How does an antibody grip a surface where exposed hydrophobic side chains lie among charges? This mostly helical site on the BACK domain of human Kelch-like protein 15 offers tryptophan, leucine and isoleucine to bury, but the arginines and aspartates around them need water or polar partners.

Target sequence: CAEIMRLLDDFGVNIEGVREKLDTFLLDNFVPLMSRPDFLSYLSFEKLMSYLDNDHLSRFPEIELYEAVQSWLRHDRRRWRHTDTIIQNIRFCLMTPTSVFEKVK

Starting antibody Fv: VH: QVQLVQSGAEVKKPGASVKVSCKASGYTFTDRGINWMRQAPGQGLEWMGWINPYNGDTTYADKFQGRVTFTLDTSISTAYMELSRLRSDDTAVYYCARDKGYFFFPLGAFDIWGQGTLVTVSS VL: DVVMTQSPLSLPVTLGQPASISCRSSQSFSESNGDSIVHWYLQKPGQSPQLLIYLVDDRASGVPDRFSGSGSGTDFTLKISRVEAEDVGVYYCMQGTESPFTFGQGTKLEIK

In silico complex, binder last:
Amino acid sequence: CAEIMRLLDDFGVNIEGVREKLDTFLLDNFVPLMSRPDFLSYLSFEKLMSYLDNDHLSRFPEIELYEAVQSWLRHDRRRWRHTDTIIQNIRFCLMTPTSVFEKVK
Amino acid sequence: QVQLVQSGAEVKKPGASVKVSCKASGYTFTDRGINWMRQAPGQGLEWMGWINPYNGDTTYADKFQGRVTFTLDTSISTAYMELSRLRSDDTAVYYCARDKGYFFFPLGAFDIWGQGTLVTVSS
Amino acid sequence: DVVMTQSPLSLPVTLGQPASISCRSSQSFSESNGDSIVHWYLQKPGQSPQLLIYLVDDRASGVPDRFSGSGSGTDFTLKISRVEAEDVGVYYCMQGTESPFTFGQGTKLEIK
Repeated sequence: CAEIMRLLDDFGVNIEGVREKLDTFLLDNFVPLMSRPDFLSYLSFEKLMSYLDNDHLSRFPEIELYEAVQSWLRHDRRRWRHTDTIIQNIRFCLMTPTSVFEKVK
Repeated sequence: QVQLVQSGAEVKKPGASVKVSCKASGYTFTDRGINWMRQAPGQGLEWMGWINPYNGDTTYADKFQGRVTFTLDTSISTAYMELSRLRSDDTAVYYCARDKGYFFFPLGAFDIWGQGTLVTVSS
Repeated sequence: DVVMTQSPLSLPVTLGQPASISCRSSQSFSESNGDSIVHWYLQKPGQSPQLLIYLVDDRASGVPDRFSGSGSGTDFTLKISRVEAEDVGVYYCMQGTESPFTFGQGTKLEIK
């Protein structure tokens, strides 16, 4: 999985929506993937922020997203300076109209 | 305005205990760790430990283990440090400070400090 | 415990000139998955410490860009490109990698 993602990123290729399908798969499995060292190694700050902007992640409980982010931060100490930005993004995403509607139920 | 406000100076005799309060305002109290430091007169800074305000877990520097207790009252956004069996060499200014990191990922970078509480231990 | 050793301990500086403070750890912070956790604080006369630099080289909010940090391994440096009167005080480095967190002994910066 991580190897395929690196090849697509390296060549900047978007063939027939392959990247969109891979991104959907990764978002569907975001929390379990964040326990894999190869995925944590691949996932840059920019890529992580693009996933966190996606409303799809609001379906996960907040604490699970914090645990996933903790794993990502612990993987590389150079990432620690991004903590505030990441947390603000998570909280904004969880407050979207879609997530508020679903939590009220 | 993010700030930490500590209780006033105290004078104690050897063998007594002291409890210093640290009231937080301007941010969500349970988001970030509270660390305690002290500074003896004319000396440098010494870290005593920290408390996780989300779950109440504590970490004490070995030197203070068994004599110091950190507690919280989240309803008033206040942390407490109690040091028991005081000795004259416990005379110091005691500081609380907020970790810049979040409770689940502390950084050890103290971005907001209380004003300090002088504790004097003398016979 | 990790010992953080600062030099110089006393630093008289002419206004407008650069200043440099060294901090050395007694062991390398190589255990984890990243760079060293080293922070710098300034304690102005009669005040609480304030954070200047965190994670070796990131400036804290409100800190002027004349302050910079660098370093790796066991050697870390705080630099002030042009010292101003408001920079007077005691500078401390601190390691946040291993418990207990430990401070350097301090460097007193004075205007001569």

Residues are numbered sequentially along each chain, without an antibody numbering scheme. Initially, heavy-chain Y102, F104, F105 and L107 of CDR-H3 cover a patch that includes target Y66, L73, W80 and I87, while CDR-H1 supplies salt bridges. All structures and outcomes here come from computation, and none has been measured experimentally.

## Trial 1

Q: What does heavy-chain D57K/L107F do to the starting design?

A: It is predicted to be slightly beneficial, and both mutations enter the working design. Heavy-chain F107 rests against target W80 as the leucine did, and its ring may cover the indole better. Heavy-chain position 57, in CDR-H2, makes no lasting contact either way, although its charge reversal could contribute.

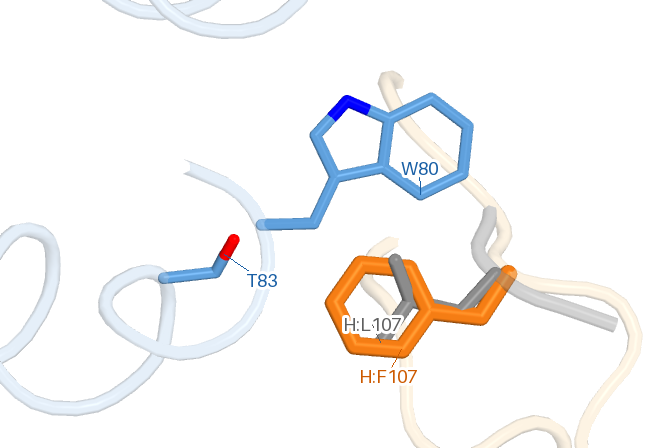
Heavy-chain L107F beside target W80 and T83, with the old side chain gray, the new one orange and target residues blue. The close-ups each come from a single predicted structure, whose polar contacts are dashed; the text follows the consensus of the predictions, so the two can differ.

## Trial 2

Q: How does heavy-chain R32K fare with light-chain D57Q?

A: The pair is predicted to be neutral and is not kept. Heavy-chain position 32 loses its salt bridge to target D84. In CDR-L2, light-chain positions 57 and 58 lose theirs to target R81, and the glutamine only grazes target R77. A new hydrogen bond from heavy-chain Y54 to target E62 may partly compensate.

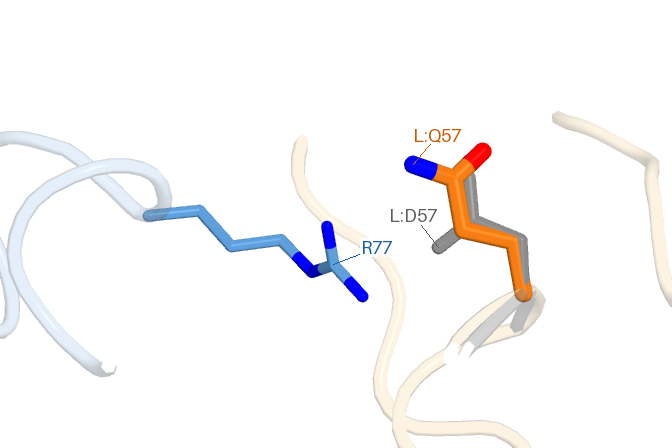
Light-chain D57Q near target R77, with the old binder laid onto the new pose.

## Trial 3

Q: What follows from heavy-chain F107L with light-chain D58E/T97L?

A: The set is computed to be probably unfavorable and is dropped. Light-chain E58 preserves the salt bridge to target R81 but loses the packing, and light-chain L97 in CDR-L3 gives up a faint contact with target R77. Heavy-chain L107 still meets target W80, perhaps covering less of it.

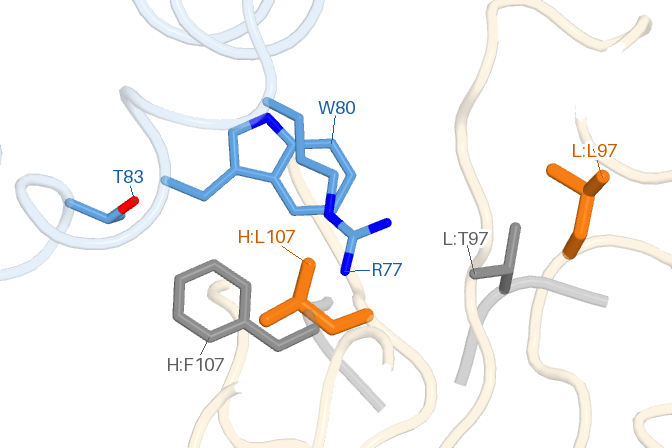
Heavy-chain F107L and light-chain T97L with target R77, W80 and T83.

## Trial 4

Q: Within CDR-H3, what does heavy-chain F105L/G108N do?

A: It is predicted to boost binding, and both mutations are carried forward. Heavy-chain L105 keeps the phenylalanine's contacts with target L73, R74 and W80, though not Q70, so a branched aliphatic group may fit here more comfortably. Heavy-chain position 108 has no stable target contact before or after, but replacing glycine could restrain the loop.

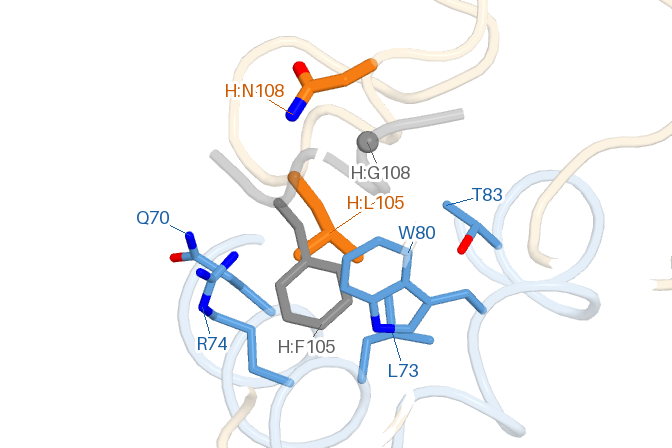
Heavy-chain F105L/G108N with target Q70, L73, R74, W80 and T83.

## Trial 5

Q: What comes of adding tyrosines through heavy-chain D31Y and light-chain V56Y?

A: They are predicted to be tolerated without gain, so the working design stands. Heavy-chain position 31 trades its salt bridge with target R91 for hydrogen bonds to target E62 and Y66 and packing against Y66, I87 and R91. Light-chain position 56 stays out of the interface. A longer list of contacts need not make a better design.

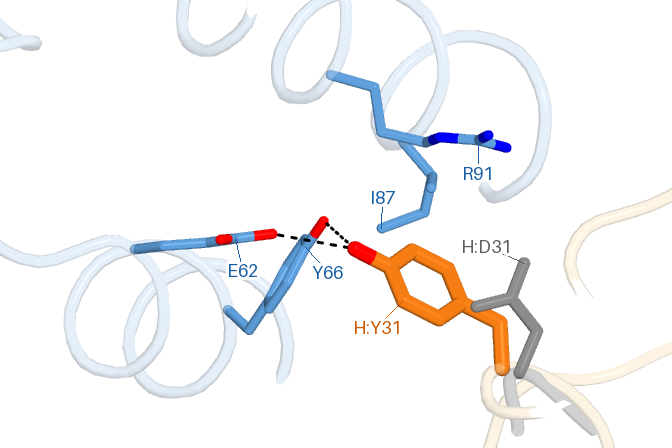
Heavy-chain D31Y among target E62, Y66, I87 and R91.

## Trial 6

Q: What about heavy-chain F104T with light-chain S36A/F101L?

A: This is predicted to be slightly advantageous, and all three are retained. Heavy-chain F104 lay against target Y66, Q70 and I87, whereas threonine simply hydrogen-bonds to Q70. Heavy-chain F103 now covers target Y66 and Q70, suggesting that the smaller residue makes room for its neighbor. Neither new light-chain residue holds a target contact, but indirect effects remain possible.

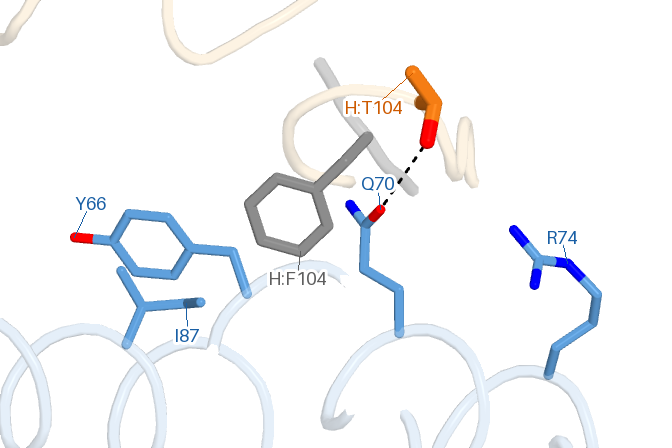
Heavy-chain F104T with target Y66, Q70, R74 and I87.

## Trial 7

Q: How does the working design take heavy-chain Y102H with light-chain A36M?

A: The pair is predicted to be strongly deleterious and is discarded. Heavy-chain Y102 had leaned on target T83 and I87 and hydrogen-bonded to D84 and, through its backbone, Q70. Light-chain A36 had no regular partner. The variant cannot be placed reliably, so contacts cannot show which mutation is responsible.

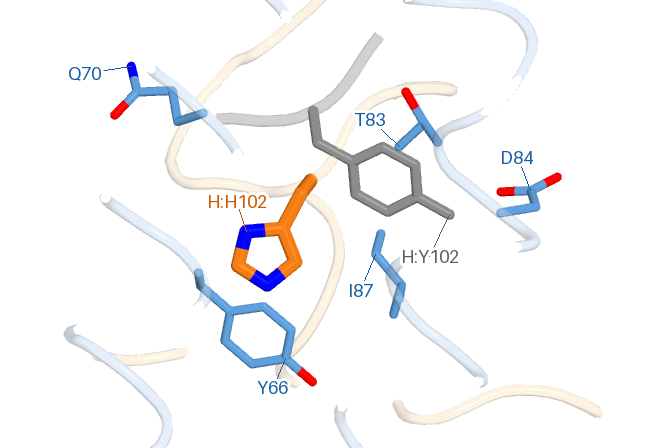
Heavy-chain Y102H with target Y66, Q70, T83, D84 and I87.

## Trial 8

Q: What if heavy-chain T104F/F107L restores two starting residues?

A: The result is computed to be highly unfavorable, and neither is kept. Heavy-chain F104 regains its packing with target Y66, Q70 and I87, but heavy-chain F103 loses Q70. Heavy-chain L107 reaches target W80 without the phenylalanine's contact to T83. Crowding at one position and thinner coverage at the other may combine, though these contacts hardly explain so large a drop.

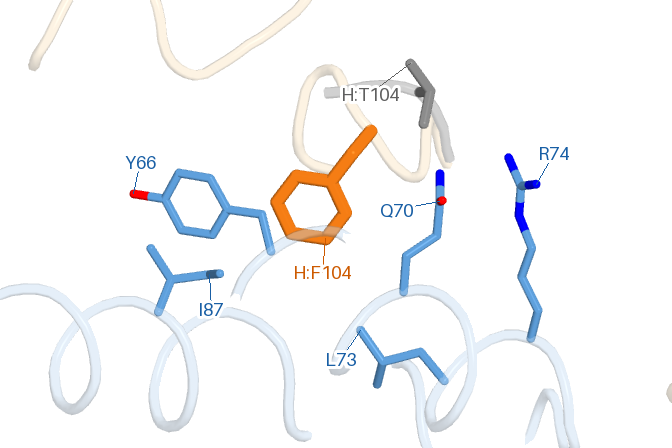
Heavy-chain T104F with target Y66, Q70, L73, R74 and I87.

## Trial 9

Q: What happens with heavy-chain Y102D/F107L and light-chain E31D?

A: They are predicted to be severely damaging and are set aside. The replaced rings had covered target W80, T83 and I87, and light-chain E31 had lain along target R77. No dependable arrangement emerges for the variant. One possible cause is that aspartate brings negative charge near target D84, the tyrosine's hydrogen-bond partner.

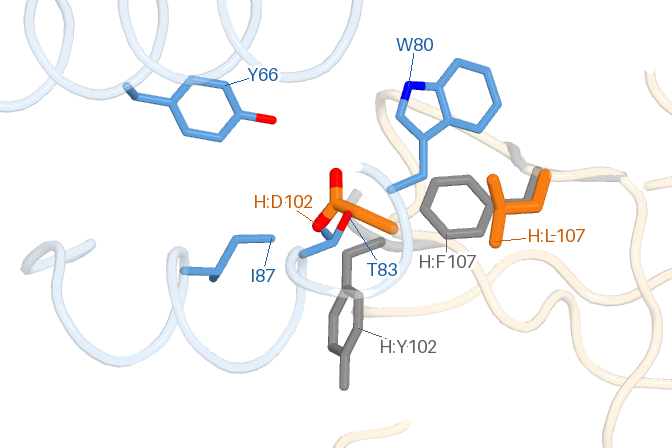
Heavy-chain Y102D/F107L with target Y66, W80, T83 and I87, the old binder superposed on the new pose.

## Trial 10

Q: And heavy-chain R32Y/F107L?

A: This is predicted to diminish binding greatly, leaving the working design unchanged. It removes the arginine paired with target D84 and the ring spanning target W80 and T83, and the new contacts are too uncertain to read. Losing that salt bridge was tolerated in trial 2, so tyrosine's bulk, the lost positive charge or the accompanying leucine may matter more.

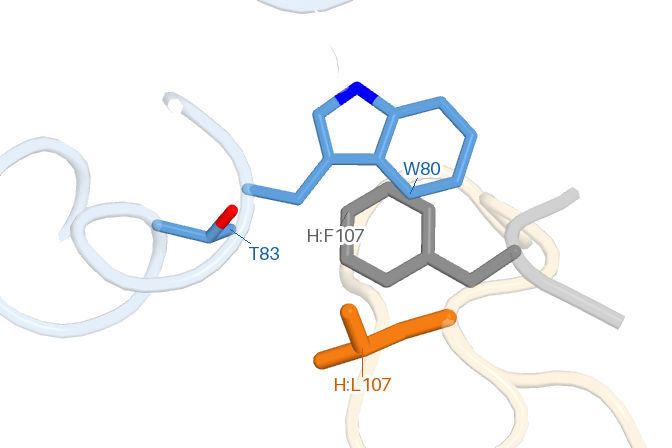
Heavy-chain F107L beside target W80 and T83.

## Trial 11

Q: How do the polar side chains of heavy-chain L105T/F107Q fare?

A: They are predicted to be deleterious and are not adopted. Heavy-chain T105 touches and hydrogen-bonds to target R74 but lacks leucine's contacts with Q70, L73 and W80. Heavy-chain Q107 stays against target W80 and hydrogen-bonds to T83. The new bonds apparently fail to repay the lost hydrophobic burial.

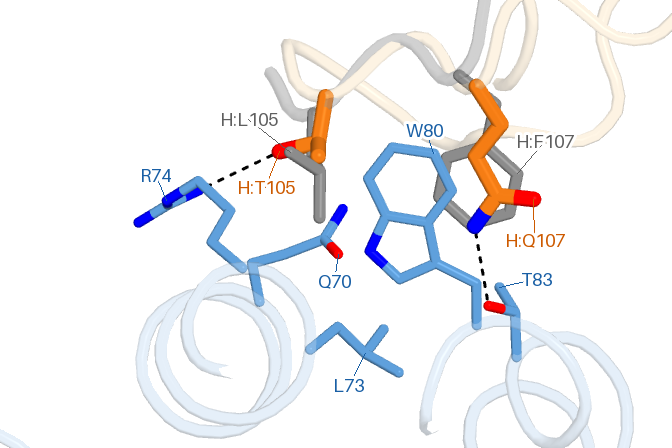
Heavy-chain L105T/F107Q with target Q70, L73, R74, W80 and T83.

## Trial 12

Q: What if leucine and phenylalanine change places, as heavy-chain L105F/F107L?

A: The swap is computed to be unfavorable and is dropped. Heavy-chain F105 meets the same target residues as the leucine, while heavy-chain L107 holds target W80 but loses T83. Since composition is unchanged, the placement of each shape appears to matter beyond overall hydrophobicity.

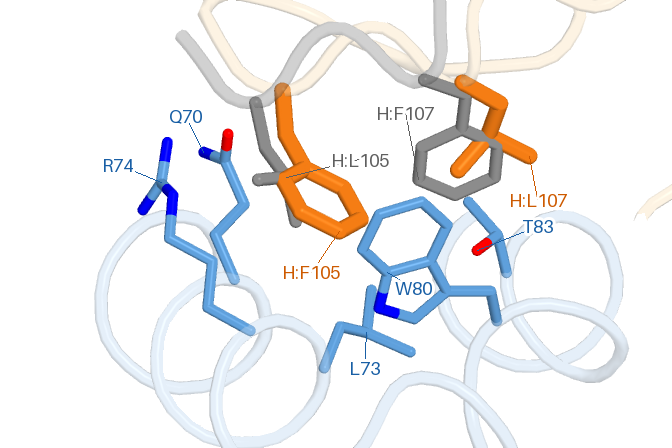
Heavy-chain L105F/F107L with target Q70, L73, R74, W80 and T83.

## Trial 13

Q: What is the effect of heavy-chain Y102P/T104F?

A: It is predicted to diminish binding slightly and is not carried forward. The binder shifts, and heavy-chain P102 keeps contact with target T83 and I87 while losing the hydrogen bonds to Q70 and D84. Heavy-chain F104 again takes target Q70 from heavy-chain F103. The mild cost suggests that the tyrosine's hydrogen bonds are not indispensable when nonpolar contact survives.

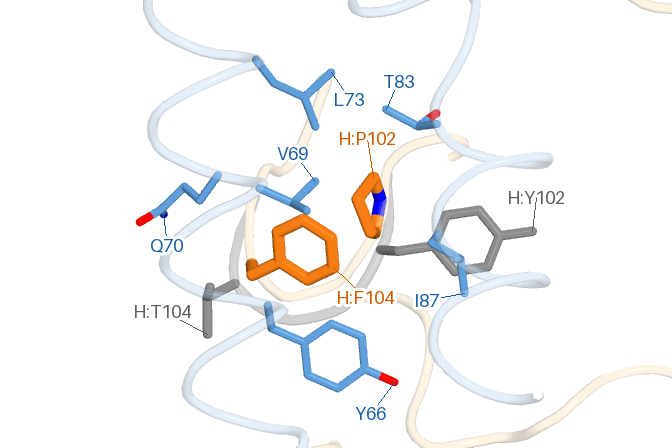
Heavy-chain Y102P/T104F with target Y66, Q70, T83 and I87, the old binder overlaid on the new pose.

## Trial 14

Q: What do heavy-chain P106V and light-chain E31T change?

A: Together they are predicted to be neutral, and the working design stays. Proline and valine at heavy-chain position 106 both merely brush target W80. Light-chain T31, in CDR-L1, loses the glutamate's contact with target R77, a loss perhaps offset by new hydrogen bonds from heavy-chain T104 to target R74.

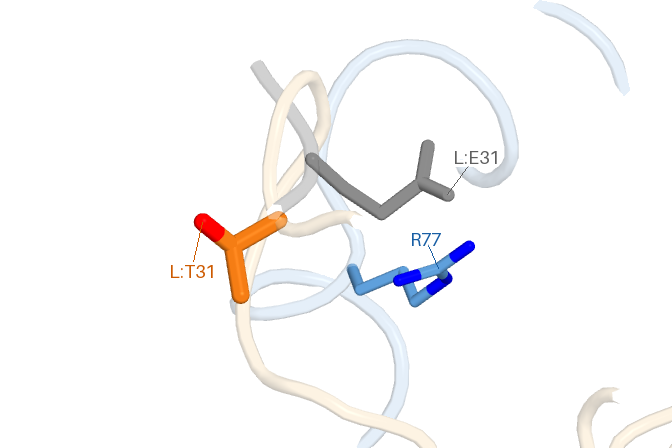
Light-chain E31T near target R77.

## Trial 15

Q: Where does heavy-chain F107K with light-chain N33Q lead?

A: The combination is predicted to be very damaging and is rejected. Heavy-chain F107 had covered target W80 and T83, and light-chain N33 had hydrogen-bonded to the backbone of target R74 and R77. Lysine may be costly to bury near the target's arginines, and the longer glutamine may disturb those bonds, but without a trustworthy model of the complex both ideas are conjecture.

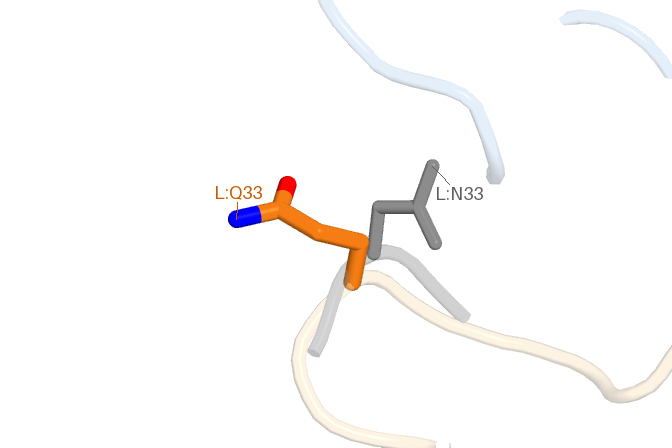
Light-chain N33Q, with the old binder laid onto the new pose and no target residue close enough to draw.

## What the target wants

The best design is the one from trial 6, carrying heavy-chain D57K/F104T/F105L/L107F/G108N and light-chain S36A/F101L. It is computed to be far more favorable than the start, with moderate confidence in its predicted interface.

Final sequence: VH: QVQLVQSGAEVKKPGASVKVSCKASGYTFTDRGINWMRQAPGQGLEWMGWINPYNGKTTYADKFQGRVTFTLDTSISTAYMELSRLRSDDTAVYYCARDKGYFTLPFNAFDIWGQGTLVTVSS VL: DVVMTQSPLSLPVTLGQPASISCRSSQSFSESNGDAIVHWYLQKPGQSPQLLIYLVDDRASGVPDRFSGSGSGTDFTLKISRVEAEDVGVYYCMQGTESPLTFGQGTKLEIK

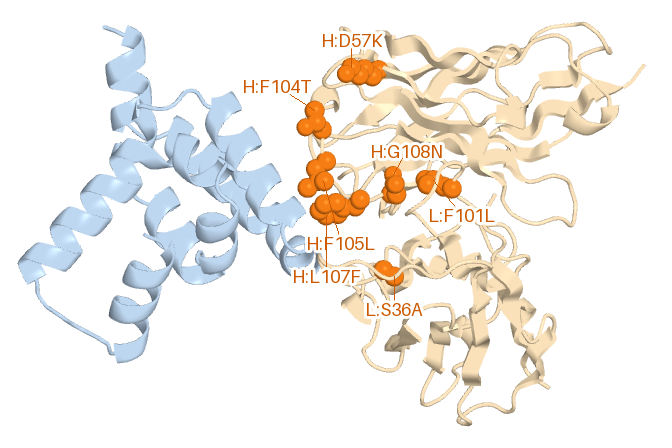
The whole final complex, with the target pale blue, the binder pale orange and side chains that differ from the start as orange spheres.

The predictions favor a hydrophobic CDR-H3 center, although every mutation came with others and individual roles are inferred. On the heavy chain, they favor leucine at 105 against target L73, R74 and W80, and phenylalanine at 107 across target W80 and T83. Tyrosine at heavy-chain 102 suits target T83, I87 and D84, while a small polar residue at heavy-chain 104 bonds to target Q70 and seems to let heavy-chain F103 reach target Y66.

Around this center, the favored design has a polar rim. Heavy-chain D31 pairs with target R91, and heavy-chain R32 and K100 with target D84. Light-chain D35 and D58 pair with target R78 and R81 respectively, and light-chain N33 holds the target backbone. Several of these salt bridges appear exchangeable for other contacts.

The predictions argue against combinations that put histidine or aspartate at heavy-chain 102, tyrosine at 32, phenylalanine back at 104 or 105, threonine at 105, or leucine, glutamine or lysine at 107.